# Mutating a nanobody against flavodoxin: reading the interface

The starting design is a nanobody modelled against flavodoxin, with all three CDR loops and part of the framework touching the target.

Target sequence: MKNVVVIYKSKYGSTKKYAKWLSELLSCDIFETKNINIEKVMKYDTIILGGGLYACNIAGISFLKKNYKELQKKNLVVFGVGAAPYDDEVIKKLREVNFKDELNKIPCFYCRGAWDETKMSFIDYTLCSFFKKSIAKKERQGLKPAEAPLLSGEAFDWCNKENLTPILDYIREL

Starting nanobody: QVQLQESGGGLVQPGGSLRLSCAASGTISLDGPVGWYRQAPGKERELVASILNPSLTIYAESVEGRFTISRDNVKNTLYLQMNSLKPEDTAMYYCRDYDDDSWGQGTQVTVSS

Structure prediction before any mutation:
């Protein structure tokens, strides 16, 4: 019998959307990271953590890191939700930032989310300011900065249930 | 419960140094994206320095070269080493955990001759 839980931390709503879809597809329990503790999580055999990406950090990964001694023999699965299209180099960087040492064996999947500057958190505002200063410096140097979707202000939504297929395939083989 | 507690502020002469500490307790872990902010009277809170990931640390232009952000994962503590302090650095300094969007209570730094 599979005893599965989905735990998520969502900053912009896309991670919550994926977590809810996954919970429905697996017919399993779902919790936000702020509403769960280690004792409750230890009741499950498989723990799926989903988090939004920020500078390649997976939101909520600290729960897993802090409790790894208790969780290390469980089936652990992580997915990150970000705005970038899938790329092997993005995945390599994601693993480098979040999965060091004994954590490196945890499978990590990627789901493309959404981008909407009107919903940006305080953290993203800070990054936008830093990025704009970098562009201004390049313009003073006479360079033509590479175009980036971030500068357009346009909103995008790439969320799709099919992005969950690799996660579902992995869970089915446990 | 999440708690962030800053310490190490005080009165210092121009050119002096201070080391700020931010200790986390409860469920909070300072091994993700973290930062220091400051707020002078009558001004908006501004970024001072952030560790966004292991290979990305950013500083405000006004403090670059003078301030150093660091952390100790064993002690669950974030630091700000402040060297070559100027009167313009006078402010209440706050630590922040971006993952929880949590702030400390602040520690006052006053740079005065």
């Amino acid at each position: 019998m599979k005893n599965v839980v989905v735990i998520y931390k969502s900053k912009y709503g896309s991670t919550k959307k994926y977590a809810k879809w996954l919970s429905e597809l697996l017919s399993c329990d779902i919790f936000e990271t702020k509403n769960i503790n280690i004792e409750k999580v230890m009741k499950y055999d498989t723990i799926i953590l989903g988090g939004g990406l920020y500078a390649c950090n997976i939101a909520g990964i600290s729960f897993l890191k802090k409790n790894y001694k208790e969780l290390q023999k469980k089936n652990l699965v992580v997915f990150g939700v970000g705005a970038a299209p899938y790329d092997d180099e993005v995945i390599k960087k994601l693993r480098e930032v979040n999965f060091k040492d004994e954590l490196n064996k945890i499978p990590c999947f990627y789901c493309r989310g959404a981008w909407d500057e009107t919903k940006m958190s305080f953290i993203d505002y800070t990054l936008c300011s830093f990025f704009k200063k970098s562009i201004a410096k390049k313009e003073r140097q006479g360079l033509k900065p590479a175009e980036a979707p971030l500068l357009s202000g346009e909103a995008f939504d790439w969320c799709n249930k099919e992005n969950l297929t690799p996660i579902l395939d992995y869970i089915r083989e446990l | 419960q999440v708690q962030l507690q800053e310490s190490g502020g005080g009165l210092v002469q121009p050119g002096g140094s201070l080391r700020l500490s931010c200790a986390a307790s409860g469920t909070i872990s300072l091994d993700g994206p973290v930062g220091w902010y400051r707020q002078a009277p009558g001004k908006e809170r501004e970024l001072v320095a952030s560790i966004l990931n292991p290979s990305l640390t950013i500083y405000a232009e006004s403090v670059e070269g003078r301030f150093t952000i660091s952390r100790d994962n064993v002690k669950n503590t974030l630091y700000l080493q402040m060297n070559s302090l100027k009167p313009e650095d006078t402010a209440m300094y706050y630590c922040r955990d971006y993952d929880d969007d949590s702030w400390g209570q602040g520690t006052q730094v006053t740079v005065s001759s």

Every verdict on binding here rests on computed structures and scores, not on experiments. Numbering runs sequentially along each chain rather than by an antibody scheme, and residues belong to the nanobody unless marked as the target's.

In CDR1, Thr27 makes a backbone hydrogen bond to target Lys66, and Pro33 rests against target Tyr54 and Asn57. In CDR2, Leu52 and Asn53 hydrogen-bond to the target loop at Asn57 and Ala55. Ile58 and framework Leu47 meet a target helix at Phe130 and Thr126. In CDR3, Tyr98 leans on target Tyr54, while Asp99 and Asp100 engage target Lys9.

## The loops around target Tyr54

Gly32→Arg/Ser55→Gly/Tyr98→Phe is predicted to be deleterious relative to the start, our first incumbent. Gly32 had grazed target Asn57, Ser55 had no stable partner, and Tyr98 lay against target Tyr54. The mutant cannot be placed reliably, so contacts do not explain the loss.

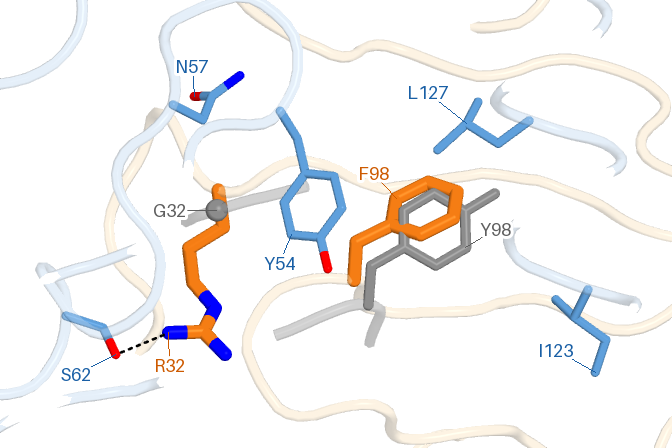
Tyr98→Phe and Gly32→Arg near target Tyr54, Asn57 and Leu127, with old side chains gray, new ones orange and target residues blue. Here and below, any dashes link polar atoms that lie close in one sampled model; the text goes by what most predictions agree on, which may be fewer bonds.

Pro54→Tyr/Tyr98→Arg is inferior by the score. It replaces a CDR2 proline that had no lasting target contact and trades the CDR3 ring for a positive charge. With the resulting pose uncertain, neither mutation can be blamed alone.

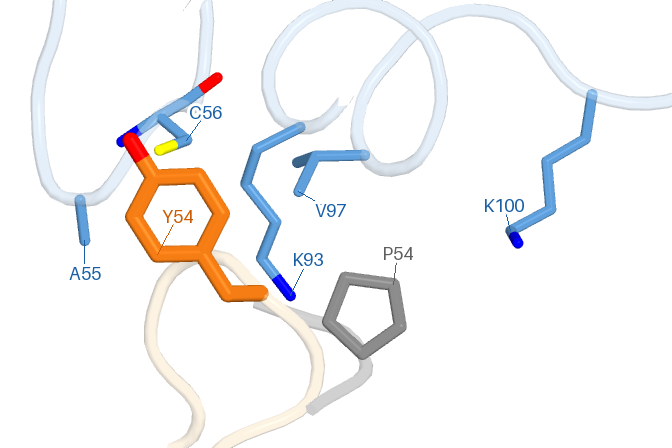
Pro54→Tyr laid onto the earlier design's pose, near target Ala55, Lys93 and Val97.

Pro33→Ser/Asn53→Arg/Tyr98→Ala also scores as inferior. Both rings that met target Tyr54 disappear, as does the amide bonded to the target Ala55 backbone. Any of these losses could matter, but there is no dependable model of the new contacts.

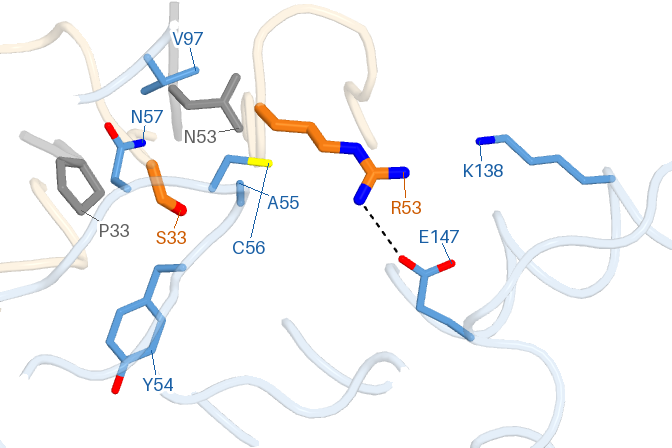
Asn53→Arg and Pro33→Ser with target Tyr54, Ala55, Asn57 and Val97.

For Thr27→Pro/Asn53→Asp/Ser55→Arg, the predicted effect is deleterious. Proline lacks a backbone NH and aspartate lacks asparagine's donor group, so the bonds to target Lys66 and Ala55 may suffer. The pose is too uncertain to check.

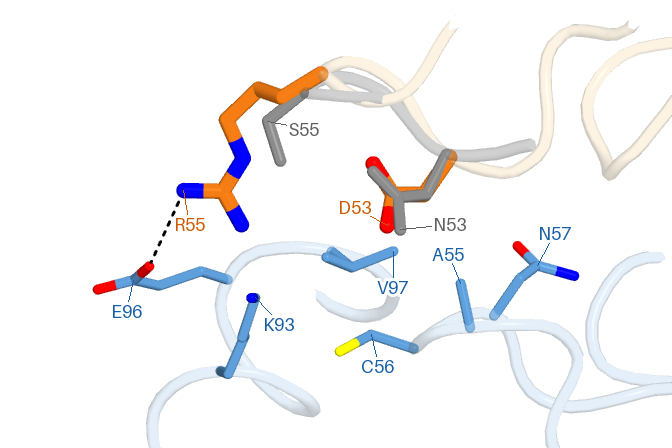
Asn53→Asp and Ser55→Arg with target Ala55, Glu96 and Val97.

Tyr98→Met alone is predicted to be neutral. Methionine keeps the contact with target Tyr54 and reaches target Leu127, while Leu47 leaves target Thr126. A flexible hydrophobic chain apparently substitutes for the ring.

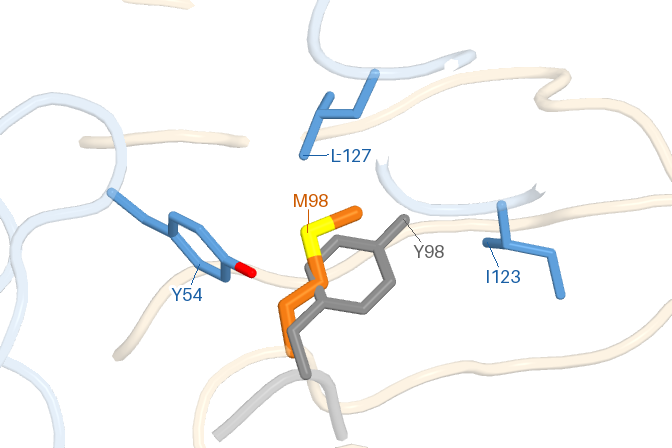
Tyr98→Met among target Tyr54, Ile123 and Leu127.

Tyr98→Leu/Asp100→Gly comes out neutral too, so the start remains the incumbent. Leucine only brushes target Tyr54 and Leu127, and glycine gives up the salt bridge to target Lys9. Neither original side chain seems essential here.

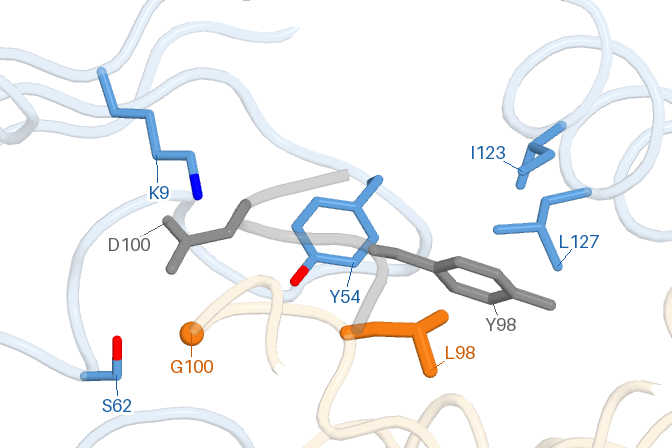
Tyr98→Leu and Asp100→Gly with target Lys9, Tyr54, Ser62 and Leu127.

## The target's lysines

Ser29→Trp/Ile58→Leu/Asp101→Glu is predicted to be beneficial and becomes the incumbent. Two previously unengaged positions find partners: Trp29 in CDR1 lies against target Lys66, and the longer Glu101 in CDR3 forms a salt bridge with target Lys11. Leu58 keeps the contact with target Phe130. Asp31 and Asp99 also gain salt bridges to target Lys65 and Lys9, respectively. Better charge pairing may contribute, though no single mutation can take the credit.

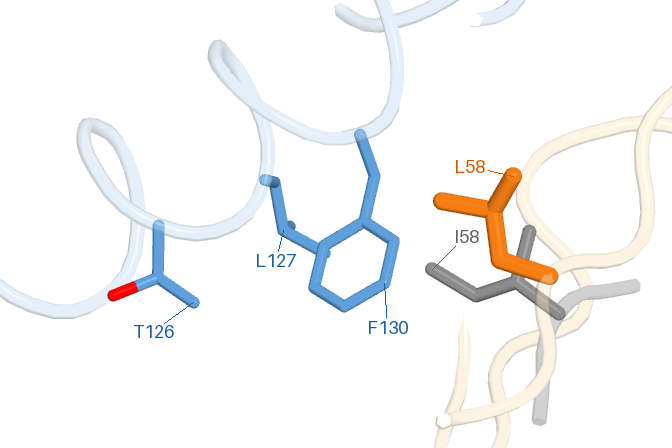
Ile58→Leu beside target Thr126, Leu127 and Phe130.

On that background, Trp29→Asp is far inferior by the score. An acid might seem a natural partner for target Lys66, yet the mutant has no trustworthy placement. Tryptophan's broad surface may suit the lysine's aliphatic stem better than a short carboxylate does.

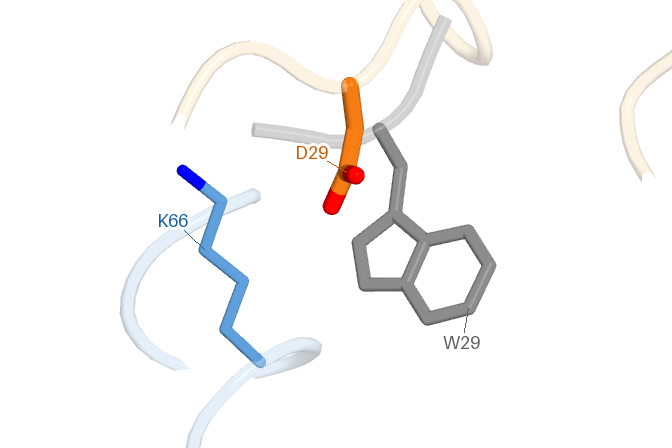
Trp29→Asp beside target Lys66.

## CDR3 and the target helix at Ile123

Arg96→Pro is superior by the score and is carried forward. Arginine had no persistent contact, whereas proline sits against target Ile123, plausibly offering it a compact nonpolar surface while stiffening CDR3. Over in CDR1, Asp31 exchanges its salt bridge with target Lys65 for hydrogen bonds to target Gly60 and Ser62, so some of the gain may be indirect.

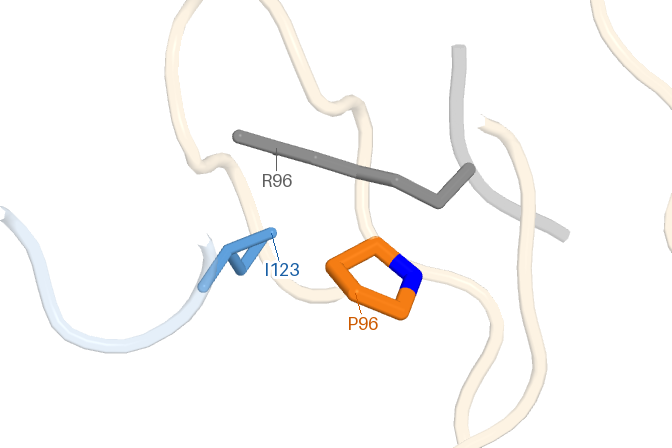
Arg96→Pro beside target Ile123.

Tyr59→Leu/Tyr98→Arg is predicted to be beneficial, and both mutations join the incumbent. Position 59 in CDR2 only skims target Phe130 before and after. Tyr98 had by now settled against target Ile123 and Leu127, with a hydrogen bond to target Asp124. Arg98 forms a salt bridge with that aspartate, lies along target Tyr54 and Ile123, and makes a backbone hydrogen bond to target Lys11 despite their like charges.

The salt bridge is a likely contributor, although this pair does not isolate it. The same arginine appeared in an inferior mutant earlier, so the background or the companion mutation evidently matters.

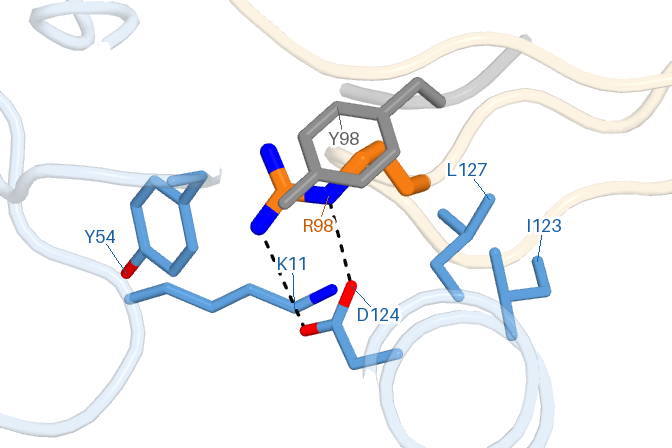
Tyr98→Arg among target Lys11, Tyr54, Ile123 and Asp124.

Pro96→Ile/Arg98→Phe/Glu101→Asp is predicted to be strongly deleterious. Ile96 still meets target Ile123 and Asp101 still pairs with target Lys11, but Phe98 offers only nonpolar contact and loses the bridge to target Asp124. Asp31 also slips off target Ala59 and Gly60, so the cause may be distributed.

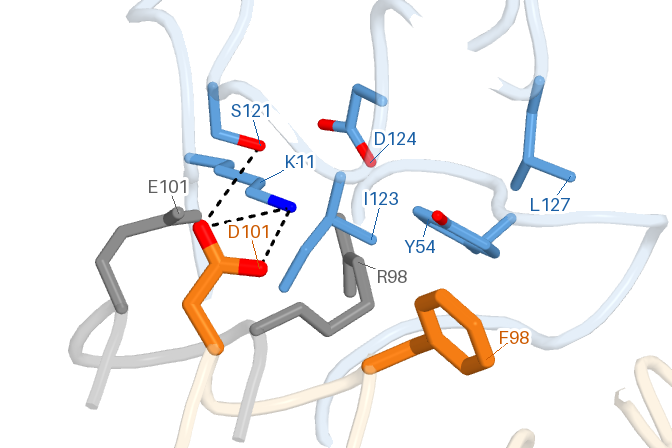
Arg98→Phe and Glu101→Asp with target Lys11, Tyr54, Ser121 and Asp124.

Taken alone, Arg98→His is inferior by the score. Histidine keeps the contacts with target Tyr54 and Lys11, but offers target Asp124 a hydrogen bond in place of a salt bridge. Framework Tyr37 also loses its hydrogen bonds to the helix. This suggests that arginine's charge and reach are useful in this pose.

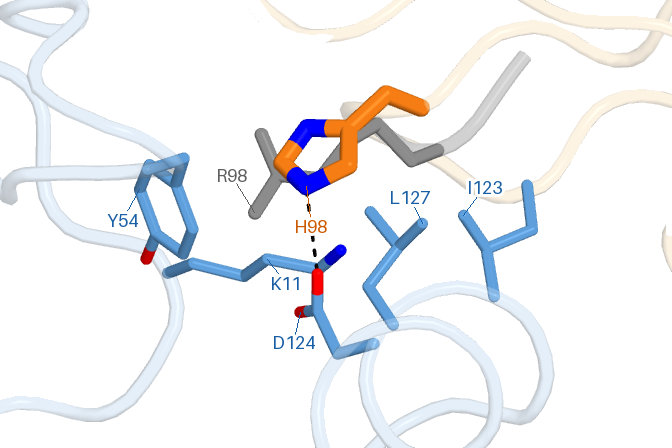
Arg98→His among target Lys11, Tyr54 and Asp124.

## CDR2 and target Phe130

The prediction for Leu52→Tyr is deleterious. Leucine nestled among target Leu127, Phe130 and Phe131. Tyrosine adds a hydrogen bond to the target Leu127 backbone, but both it and Ser50 lose contact with target Phe130. The larger polar ring probably fits this hydrophobic patch less well.

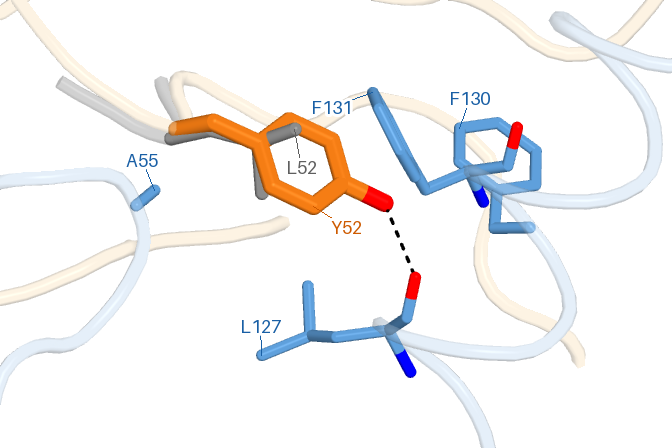
Leu52→Tyr with target Ala55, Leu127, Phe130 and Phe131.

Leu58→Tyr is likewise inferior by the score. Either side chain touches target Phe130, but with tyrosine present, Tyr37, Leu47 and Ser50 lose contacts along the helix. The extra bulk may disturb how its neighbours sit.

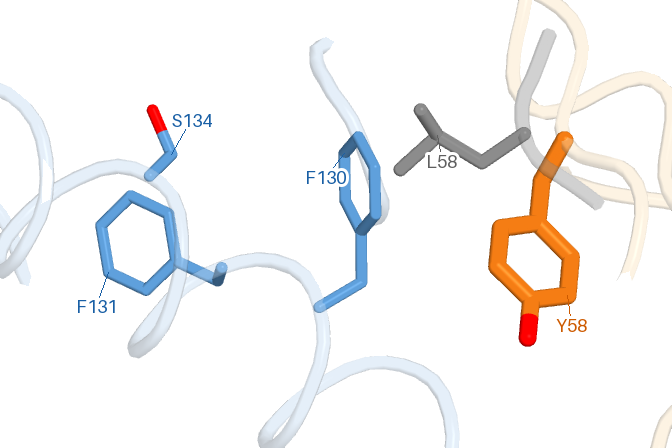
Leu58→Tyr beside target Phe130, Phe131 and Ser134.

## CDR1 and its neighbours across the binding face

Thr27→His/Pro33→Ile/Pro54→Ser scores as far inferior. Positions 27 and 54 have little or no target contact either way. Ile33 retains proline's contacts with target Tyr54 and Leu127 and adds target Ala55, yet Asp31 loses its hold on target Ala59 and Gly60. Removing two prolines may alter the loops' shapes.

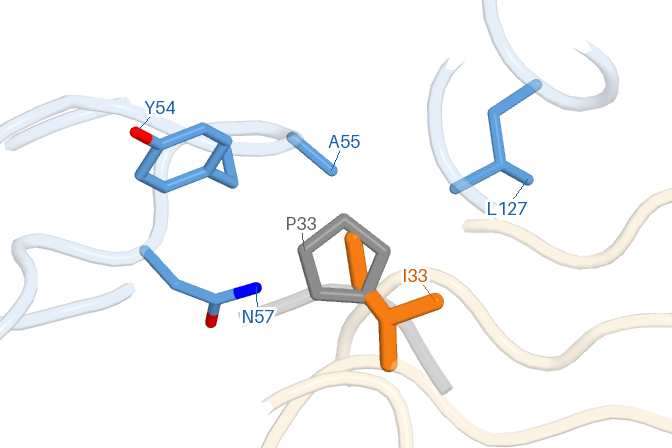
Pro33→Ile among target Tyr54, Ala55, Asn57 and Leu127.

Gly32→Asn/Ser50→Arg is predicted to be severely deleterious. Position 32 loses its faint contact with target Asn57. In CDR2, the small Ser50 fitted against target Phe130, while arginine merely grazes target Ile123. Pro33, Leu47 and Leu52 all come away from target Leu127, which suggests crowding at the hydrophobic centre.

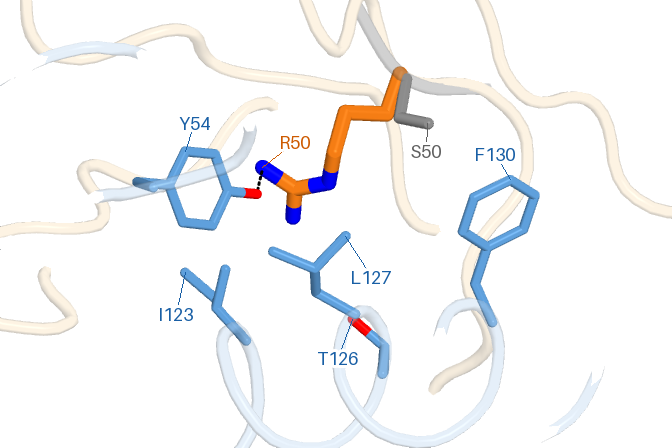
Ser50→Arg with target Ile123, Leu127 and Phe130.

Asp31→Asn is inferior by the score. Aspartate lay along target Ala59 through Ser62, hydrogen-bonding to the backbone and the serine hydroxyl. Asparagine, though nearly the same size, makes only glancing contacts. A carboxylate probably suits these hydrogen-bond donors better than a neutral amide.

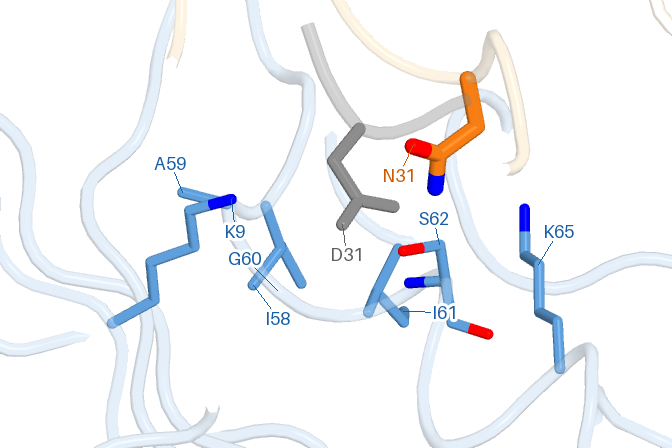
Asp31→Asn beside target Ala59, Gly60, Ile61 and Ser62.

With Gly32→Glu/Leu56→Val/Glu101→Ile, the predicted effect is strongly deleterious. Glu32 gains a salt bridge to target Lys9, but the shorter Val56 in CDR2 no longer reaches target Phe131 and Ser134, and Ile101 gives up target Lys11 and Ser121. The new charge pair apparently cannot offset the combined losses.

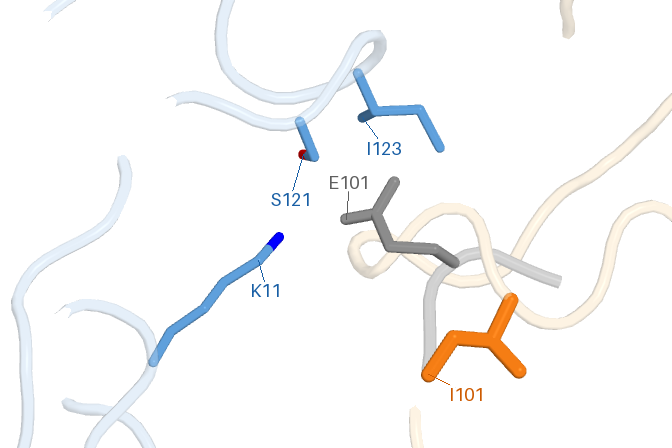
Glu101→Ile near target Lys11, Ser121 and Ile123.

## The whole interface

The best design carries Ser29→Trp/Ile58→Leu/Tyr59→Leu/Arg96→Pro/Tyr98→Arg/Asp101→Glu. It is far superior to the start by the score, and its interface is predicted with confidence.

Final nanobody: QVQLQESGGGLVQPGGSLRLSCAASGTIWLDGPVGWYRQAPGKERELVASILNPSLTLLAESVEGRFTISRDNVKNTLYLQMNSLKPEDTAMYYCPDRDDESWGQGTQVTVSS

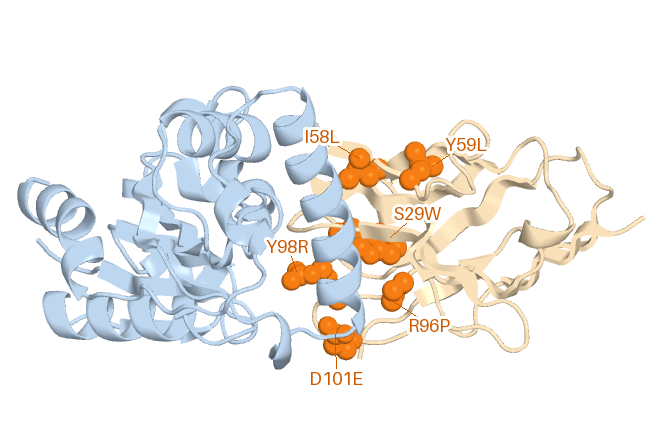
The final complex, with the target pale blue, the nanobody pale orange and side chains that differ from the start as orange spheres.

The predictions favor a largely hydrophobic cover over the target helix from Phe122 to Ser134. Leucines at 47, 52, 56 and 58 supply much of it, helped by Pro33, Pro96, a small Ser50 and the framework aromatics Tyr37 and Trp103.

Around that cover, they favor specific polar partners: Asp31 for target Gly60 and Ser62, Asn53 for the target Ala55 backbone, Arg98 for target Asp124, and acids at 99 and 101 for target Lys9 and Lys11.

Single mutations argue against tyrosine at 52 or 58, asparagine at 31 and histidine at 98. They also argue against aspartate at 29, even though Trp29 has no steady contact in the final model. With less certainty, because the mutations came in groups, the predictions disfavor enlarging Gly32 or Ser50, removing the loop prolines, shortening Leu56 and making position 101 hydrophobic.